Exposed aromatic and aliphatic side chains sit among charged groups on the strands and loops of this site on Immunity protein 53. A binder must cover the greasy patches while giving nearby polar groups partners to replace water. Here the binder is an antibody Fv.

Target: MIVRGWSNGSPRLSGAGYGLRLSAADRDQHFRREWTFVEIDLGPYGMTNVALSASFWRTCIELRCADVGHWLVAQQLAPWPKGAPPHLNLEHLGDARFRLTNQK

Starting design: VH: QVQLVQSGAEVKKPGASVKVSCKAFGYTSTHYRIHWVRQAPGQGLEWVGWIIMSDGSTNYAQKFQGRVTMTRDTSISTAYMELSRLRSDDTAVYYCARFVTARMALDIWGQGTMVTVSS VL: DIQMTQSPSSVSASVGDRVTIACRASESVGIFFNWYQQRPGKAPQLLIYAADKLESGVPSRFSGSGSGTDFTLTINSLQPEDFATYYCQQYTRGKATFGGGTKLEIK

Computed backbone of the complex, before any changes:
């Protein structure tokens, strides 16, 4: 699935304040309401855990994760100009497991 | 209905290797992960590592890196843990357990396999 | 590596008592934190996941709390089957660590 970079109002080069934004259609297709967590494989940067918040199932469809933010910075994709977030590939590997790659 | 059944007890000499098996029953998919956890007599639980059944990828605790090898055979739904260059402090019960990624937890455990290392 | 420190290492209690067991992580693990029960001679069993969520079939007298570094397991009104060893466990960045255990014994 194609996802967008997300940031809060005060993101940091450490990766704090970053994450991924999904569409409602991709959320409903690839995620389950009974899930508490997902795991994201960042390739050479290792694996990370992301909690699925109550807002993930409402209007703020975001996977908030500092390790994803660190990956974005290391890929030279963060920070980005306002209104121009990067597009990324989030591959569903089965179960609650995903892989993040730069789409290039 | 989901159950993990491990191979029987083993007695080994120092310097040998041991290979423990863990067969899964009641699974319909290879999209699961098996963790290995050991417990020395009278001691606590110690994480050894995991294997993902679908692709064979592994992650080991640093303490066991270079001595442990985890493999699987998906045709018989079986995971293996091999520990080499055994020493007396490797004497423990070795458990396999199913990891549920959506909960980040070990919900189903095998019965354990006693491995005794003695001269 | 993240170290998990349990306290107390053992506790003696009576049926009907309330018991609290603590676990501290050496760095924040968020809510990626579990409790296991191990009865003598048996494999461990999942009790609580995500710091405060009861596994299916676990009695409501068990509760978990905490986030970050400080976590607590509480057992209200102990029953004979609750005399066991309890382990905390974190799982972050692809690796797990267990606490040293707390043995709950009958007084």
């Amino acid at each position: 699935m194609i996802v967008r970079g997300w940031s809060n109002g005060s993101p940091r080069l450490s990766g704090a304040g970053y994450g991924l934004r999904l569409s409602a259609a991709d959320r409903d297709q690839h995620f389950r309401r009974e899930w508490t967590f997902v795991e994201i494989d960042l390739g050479p940067y290792g694996m990370t855990n992301v909690a699925l918040s109550a807002s993930f199932w409402r209007t703020c469809i975001e996977l908030r994760c500092a390790d994803v933010g660190h990956w974005l910075v290391a890929q030279q994709l963060a920070p980005w100009p306002k209104g121009a977030p990067p597009h990324l590939n989030l591959e569903h590997l089965g179960d609650a497991r995903f892989r993040l790659t730069n789409q290039k | 209905q989901v159950q993990l059944v491990q191979s029987g007890a083993e007695v080994k000499k120092p310097g040998a290797s041991v290979k423990v098996s863990c067969k899964a029953f009641g699974y319909t998919s290879t999209h699961y992960r098996i963790h290995w956890v050991r417990q020395a007599p009278g001691q606590g639980l110690e994480w050894v590592g995991w294997i993902i059944m679908s692709d064979g990828s592994t992650n080991y605790a640093q303490k066991f890196q270079g001595r442990v090898t985890m493999t699987r055979d998906t045709s018989i739904s079986t995971a293996y843990m091999e520990l080499s260059r055994l020493r007396s402090d490797d004497t423990a019960v070795y458990y396999c357990a199913r990891f549920v990624t959506a909960r980040m937890a070990l919900d189903i455990w095998g019965q354990g396999t006693m491995v005794t290392v003695s001269s | 590596d993240i170290q998990m420190t349990q306290s107390p290492s053992s506790v003696s209690a009576s049926v009907g008592d309330r018991v609290t067991i603590a676990c501290r992580a050496s760095e924040s693990v968020g809510i990626f934190f579990n409790w296991y029960q191990q009865r003598p001679g048996k494999a461990p069993q999942l009790l609580i996941y995500a710091a405060d969520k009861l596994e299916s079939g676990v009695p409501s007298r068990f509760s978990g709390s905490g986030s970050g570094t400080d976590f607590t397991l509480t057992i209200n009104s102990l029953q004979p089957e609750d005399f066991a060893t309890y382990y905390c466990q974190q799982y972050t960045r692809g690796k797990a660590t267990f606490g040293g255990g707390t043995k709950l014994e009958i007084k």

All structures and binding outcomes below are computed predictions, not measurements. Numbering runs sequentially along each chain. Each candidate is built on and compared with the working design, initially the starting design, and its replacements are kept only if predicted binding improves.

## Candidate 1

Q: Is binding enhanced by heavy-chain Arg33Gln with light-chain Tyr91Phe?

A: No, predicted binding is greatly diminished, with no reliable pose. In the working design, target Glu39 takes a salt bridge from Arg33 (CDR-H1) and a hydrogen bond from Tyr91 (CDR-L3). Removing both charge and hydroxyl probably leaves that carboxylate poorly paired.

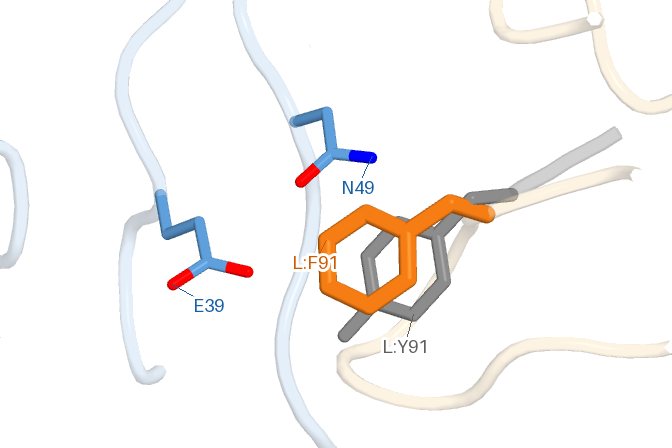
Light-chain Tyr91Phe (old side chain gray, new orange) near target Glu39 and Asn49 (blue). The close-ups each come from a single predicted structure, whose polar contacts are dashed; the discussion ignores those that don't recur across predictions.

## Candidate 2

Q: Would heavy-chain Arg33Phe and Thr101Phe disrupt binding?

A: Yes, severe disruption is predicted, and the binder's placement becomes uncertain. Phenylalanine can reproduce neither Arg33's salt bridge to target Glu39 nor the hydrogen bond from Thr101 (CDR-H3) to target Asp95.

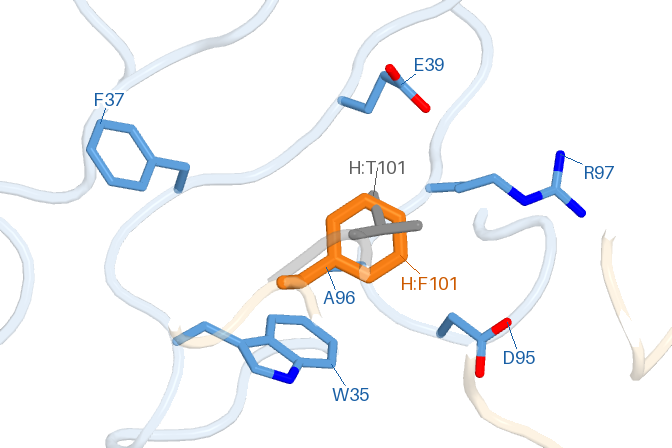
Heavy-chain Thr101Phe near target Glu39, Asp95 and Ala96.

## Candidate 3

Q: Would I regret ordering heavy-chain Ile52Val with Asp55Asn?

A: Probably; predicted binding gets far worse. In CDR-H2, the shorter valine only grazes target Arg97, where isoleucine packed, while Asn55 hydrogen-bonds to the target Leu93 backbone. The pose shifts, losing packing against target Met47 and Trp35.

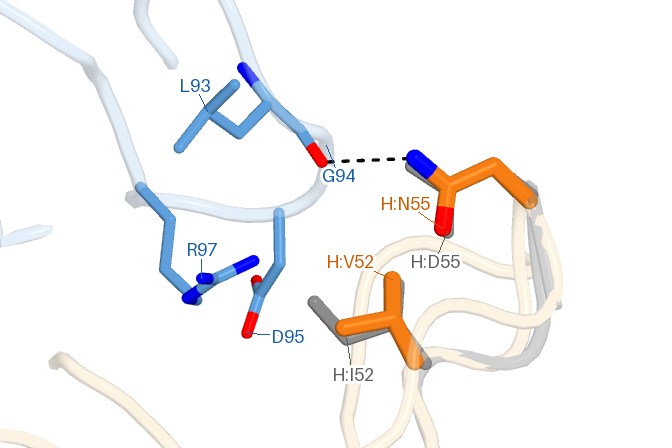
Heavy-chain Ile52Val and Asp55Asn near target Leu93 and Arg97, with the old binder overlaid on the new pose.

## Candidate 4

Q: Do heavy-chain Arg33Gly and Arg103Leu bring stronger binding than the working design's?

A: No, modelled binding weakens sharply, with no dependable pose. Arg103 (CDR-H3) only brushed target Phe37, so losing Arg33's salt bridge to target Glu39 is the more obvious suspect, though neither is tested alone.

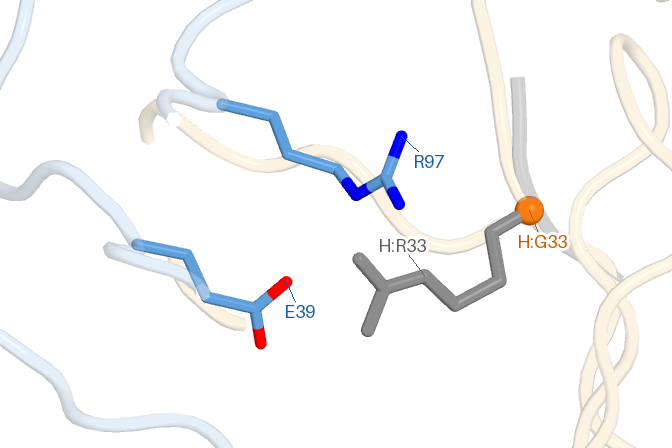
Heavy-chain Arg33Gly overlaid on the earlier pose, near target Glu39 and Arg97.

## Candidate 5

Q: If you tried heavy-chain Asp55Tyr and Arg103Ser, what would you anticipate?

A: A steep predicted decline. Tyr55 settles against target Gly94, and Ser103 skims target Thr36. Packing on target Met47 and Trp35 disappears, as does heavy-chain Thr101's hydrogen bond. Candidate 3 shares these losses, suggesting that Asp55's charge near target Arg97 helps orient the binder.

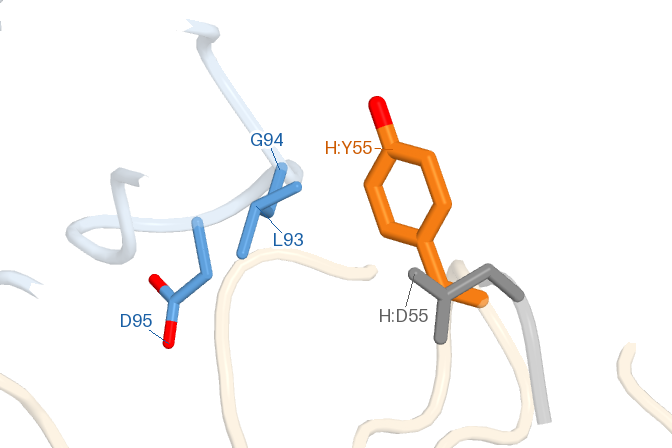
Heavy-chain Asp55Tyr near target Gly94, with the old binder overlaid on the new pose.

## Candidate 6

Q: Thinking about heavy-chain His31Ala with light-chain Gly94Val: worth it?

A: Probably not; binding is predicted to fall a long way. Ala31 (CDR-H1) keeps only a faint contact with target Asp95. Val94 (CDR-L3) gains packing on target Met47, but light-chain Tyr91 and Arg93 lose their bonds to target Glu39 and Asp67, perhaps because valine distorts their loop.

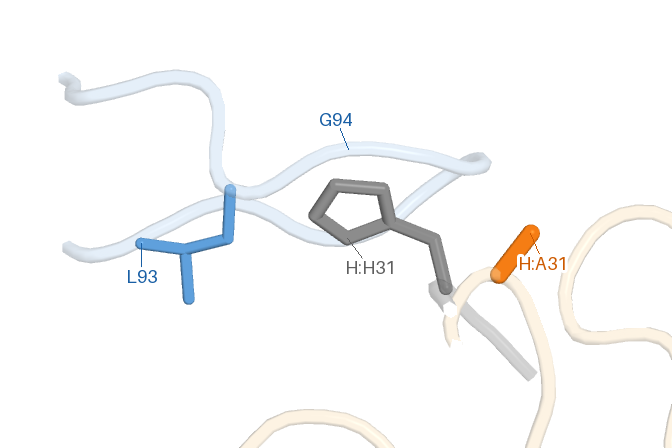
Heavy-chain His31Ala near target Leu93 and Gly94.

## Candidate 7

Q: Is binding enhanced by heavy-chain Arg33Gly with Asp55Asn?

A: No, it is much diminished in the prediction, which yields no trustworthy pose. The binder gives up the charges facing target Glu39 and Arg97, plausibly spoiling the electrostatic match.

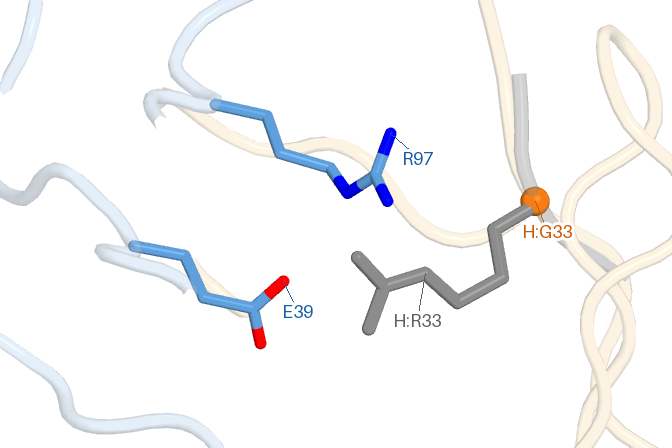
Heavy-chain Arg33Gly superimposed on the earlier pose, beside target Glu39 and Arg97.

## Candidate 8

Q: Would heavy-chain Trp50Phe with light-chain Arg93Tyr disrupt binding?

A: Yes, computed binding is badly disrupted, leaving the pose unresolved. Trp50 (CDR-H2) rested on target Met47, and Arg93 (CDR-L3) formed a salt bridge with target Asp67. A smaller ring may cover less methionine, and neutral tyrosine cannot supply the charge.

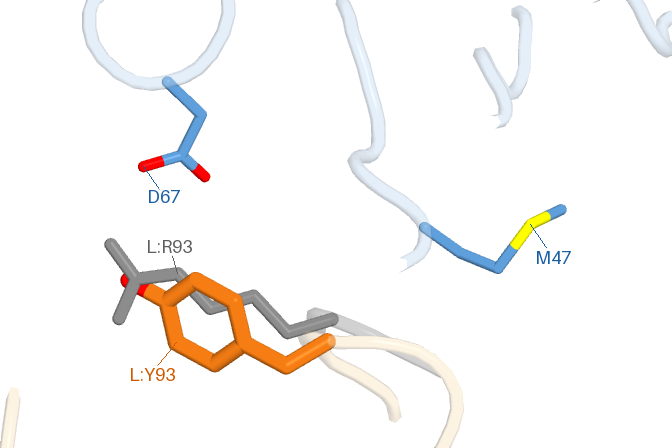
Light-chain Arg93Tyr near target Met47 and Asp67.

## Candidate 9

Q: Are light-chain Phe32Lys and Ala50Trp replacements I'd regret ordering?

A: Probably; binding is expected to get much worse, and no convincing pose emerges. Phe32 (CDR-L1) and Ala50 (CDR-L2) both lay against target Phe37. Lysine would bring charge to that hydrophobic patch, and tryptophan may crowd it.

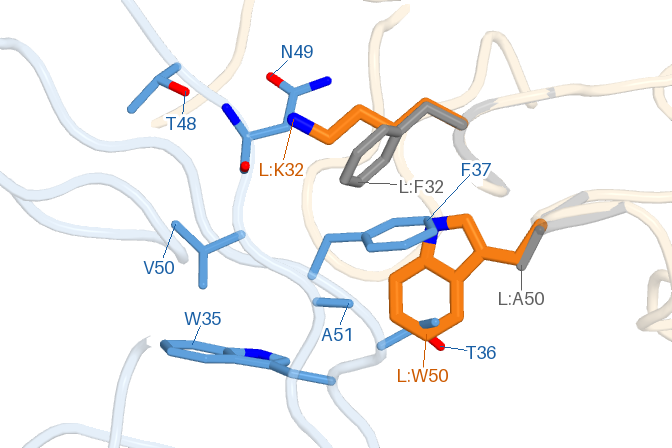
Light-chain Phe32Lys and Ala50Trp overlaid on the earlier pose, near target Phe37 and Asn49.

## Candidate 10

Q: Does heavy-chain Thr101Ser with light-chain Tyr91Ala strengthen binding?

A: No, predicted binding weakens greatly. Tyr91 hydrogen-bonded to target Glu39 and, through a backbone contact, Asn49; alanine merely grazes Asn49. Ser101 picks up a hydrogen bond to Glu39, apparently too little compensation.

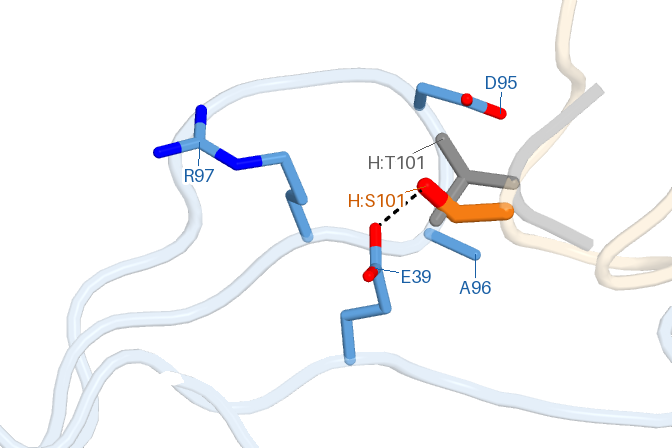
Heavy-chain Thr101Ser near target Glu39, Asp95 and Ala96.

## Candidate 11

Q: What would you anticipate from heavy-chain Thr101Pro and Ala102Gly?

A: A large computed decline. Proline packs against target Asp95 but lacks threonine's hydrogen-bonding hydroxyl. Gly102 keeps the backbone bonds to target Thr36 and Phe37 but loses alanine's packing on target Trp35. Backbone pairing alone seems insufficient for CDR-H3.

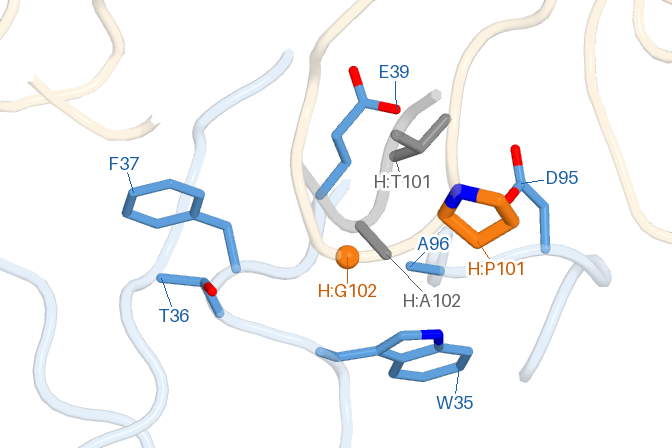
Heavy-chain Thr101Pro and Ala102Gly near target Trp35, Phe37 and Asp95.

## Candidate 12

Q: Is heavy-chain Thr101Phe with light-chain Ala50Tyr worth trying?

A: Probably not; predicted binding falls sharply, without a credible pose. Thr101 fitted beside target Asp95 and Ala96, and Ala50 beside target Phe37. Large rings may overfill either space.

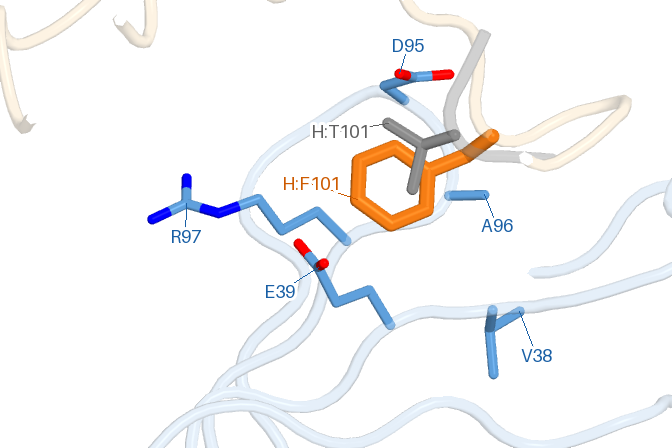
Heavy-chain Thr101Phe overlaid on the earlier pose, near target Asp95 and Ala96.

## Candidate 13

Q: Is binding enhanced by heavy-chain Ile52Tyr with Arg103Leu?

A: No, modelled binding is heavily diminished. Tyr52 lies against target Arg97 as isoleucine did, and Leu103, like arginine, hardly reaches target Phe37. These contacts do not explain the loss.

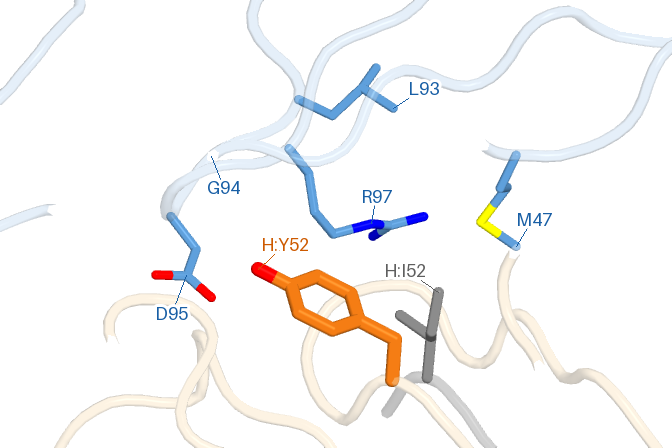
Heavy-chain Ile52Tyr near target Met47 and Arg97.

## Candidate 14

Q: Would light-chain Tyr91Lys and Thr92Tyr disrupt binding?

A: Yes, major disruption is predicted, and the pose is uncertain. Lysine could in principle pair with target Glu39, but may lack the shape that positions tyrosine's hydroxyl. Tyr92 also adds bulk where threonine skimmed target Asn49.

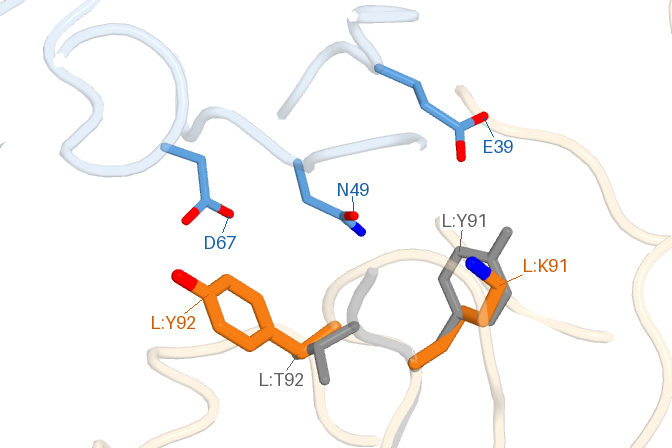
Light-chain Tyr91Lys and Thr92Tyr near target Glu39, Asn49 and Asp67.

## Candidate 15

Q: Would I regret ordering heavy-chain His31Phe with light-chain Asp52Ser?

A: No, predicted binding improves, and both join the working design. His31 only brushed the target loop from Leu93 to Asp95, whereas the more hydrophobic phenylalanine packs against Gly94 in that loop. This may help, although Ser52 (CDR-L2), which like aspartate makes no lasting contact, could contribute indirectly.

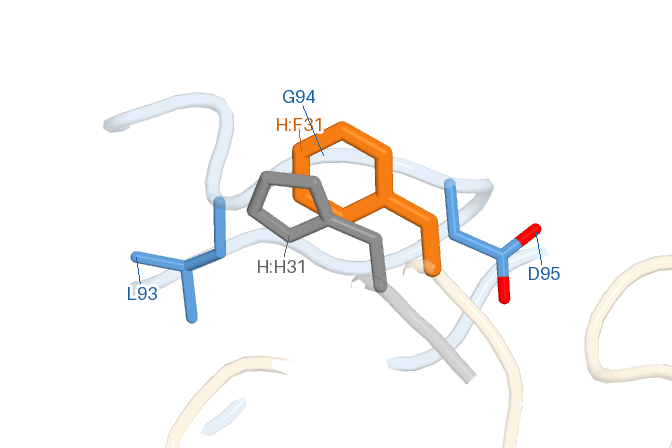
Heavy-chain His31Phe near target Leu93, Gly94 and Asp95.

## Candidate 16

Q: Do heavy-chain Arg103Asn and light-chain Ile31Val bring stronger binding than the new working design's?

A: No, computed binding weakens drastically, with no settled pose. Shortening Ile31 (CDR-L1) may loosen its packing on target Phe37. Alternatively, Arg103 may matter more than its glancing contact suggests, since every candidate replacing it fares poorly.

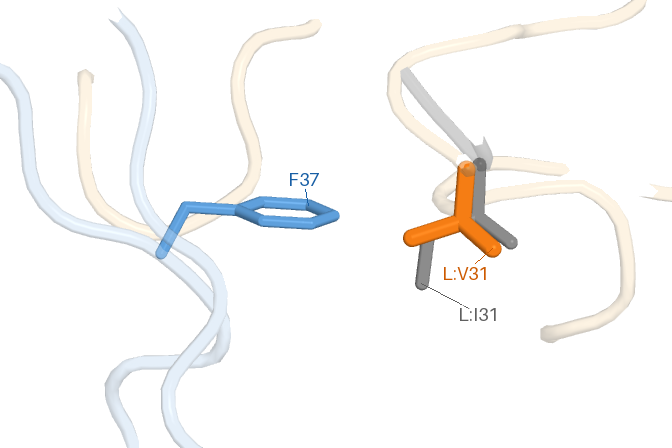
Light-chain Ile31Val beside target Phe37.

## Candidate 17

Q: If you tried light-chain Gly30Ser and Glu55Gln, what would you expect?

A: A predicted improvement, so both are carried forward. Neither position, in CDR-L1 and CDR-L2 respectively, touches the target consistently before or after. The contacts offer no explanation; altered loop flexibility or net charge is a possibility.

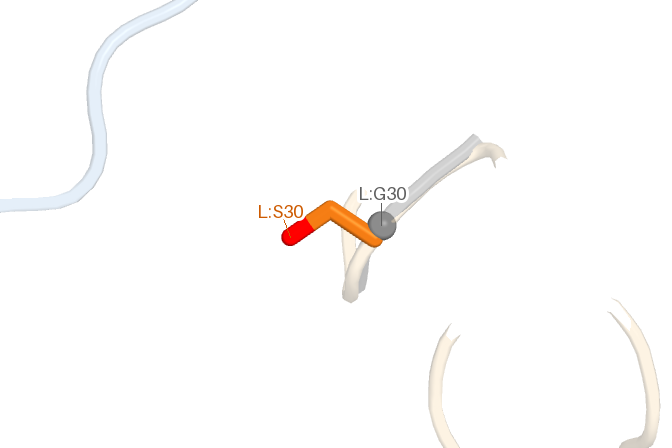
Light-chain Gly30Ser, with no target residue close enough to draw.

## Candidate 18

Q: Thinking about heavy-chain Tyr32Asn and Met104Leu: worth it?

A: Probably, yes; a gain is predicted, and both are kept. Asn32 (CDR-H1) only grazes target Asp95, where tyrosine packed. Leu104 (CDR-H3) retains methionine's packing on target Phe37 and Asn49, but not Val38 or Glu39. The less flexible leucine may be cheaper to immobilize, but the reduced contacts alone do not explain the gain.

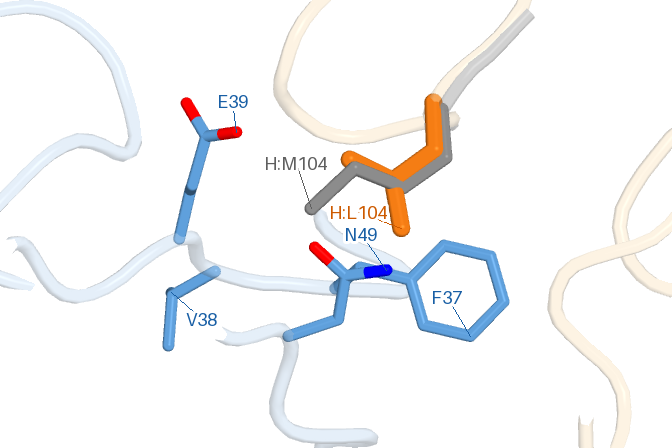
Heavy-chain Met104Leu near target Phe37, Val38, Glu39 and Asn49.

## What the predictions favor

The best design combines heavy-chain His31Phe, Tyr32Asn and Met104Leu with light-chain Gly30Ser, Asp52Ser and Glu55Gln. It is predicted to bind far better than the start, through a confidently modelled interface.

Final design: VH: QVQLVQSGAEVKKPGASVKVSCKAFGYTSTFNRIHWVRQAPGQGLEWVGWIIMSDGSTNYAQKFQGRVTMTRDTSISTAYMELSRLRSDDTAVYYCARFVTARLALDIWGQGTMVTVSS VL: DIQMTQSPSSVSASVGDRVTIACRASESVSIFFNWYQQRPGKAPQLLIYAASKLQSGVPSRFSGSGSGTDFTLTINSLQPEDFATYYCQQYTRGKATFGGGTKLEIK

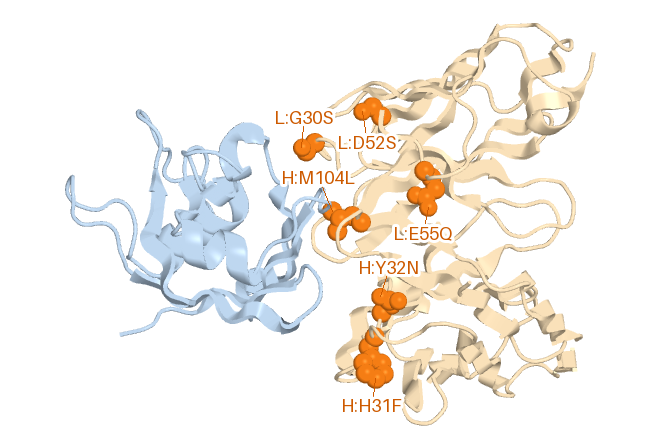
The final complex, with target pale blue, binder pale orange and side chains differing from the start as orange spheres.

Because replacements come in pairs, individual preferences are inferences. The predictions favor a hydrophobic collar around target Phe37, built from light-chain Ile31, Phe32 and a small Ala50, together with heavy-chain Leu104. Heavy-chain Ala102 adds backbone pairing and a methyl group against target Trp35.

Around that core, they favor matched polar partners: heavy-chain Arg33 and light-chain Tyr91 for target Glu39, light-chain Arg93 for target Asp67, and heavy-chain Thr101 for target Asp95. Target Arg97 takes packing from heavy-chain Ile52 and, in the final model, a salt bridge from heavy-chain Asp55.

They disfavor stripping these partners, putting large rings at the small contact positions, or replacing heavy-chain Arg103. Predicted gains accompany changes at the rim and a conservative hydrophobic exchange in the core, with the polar network preserved.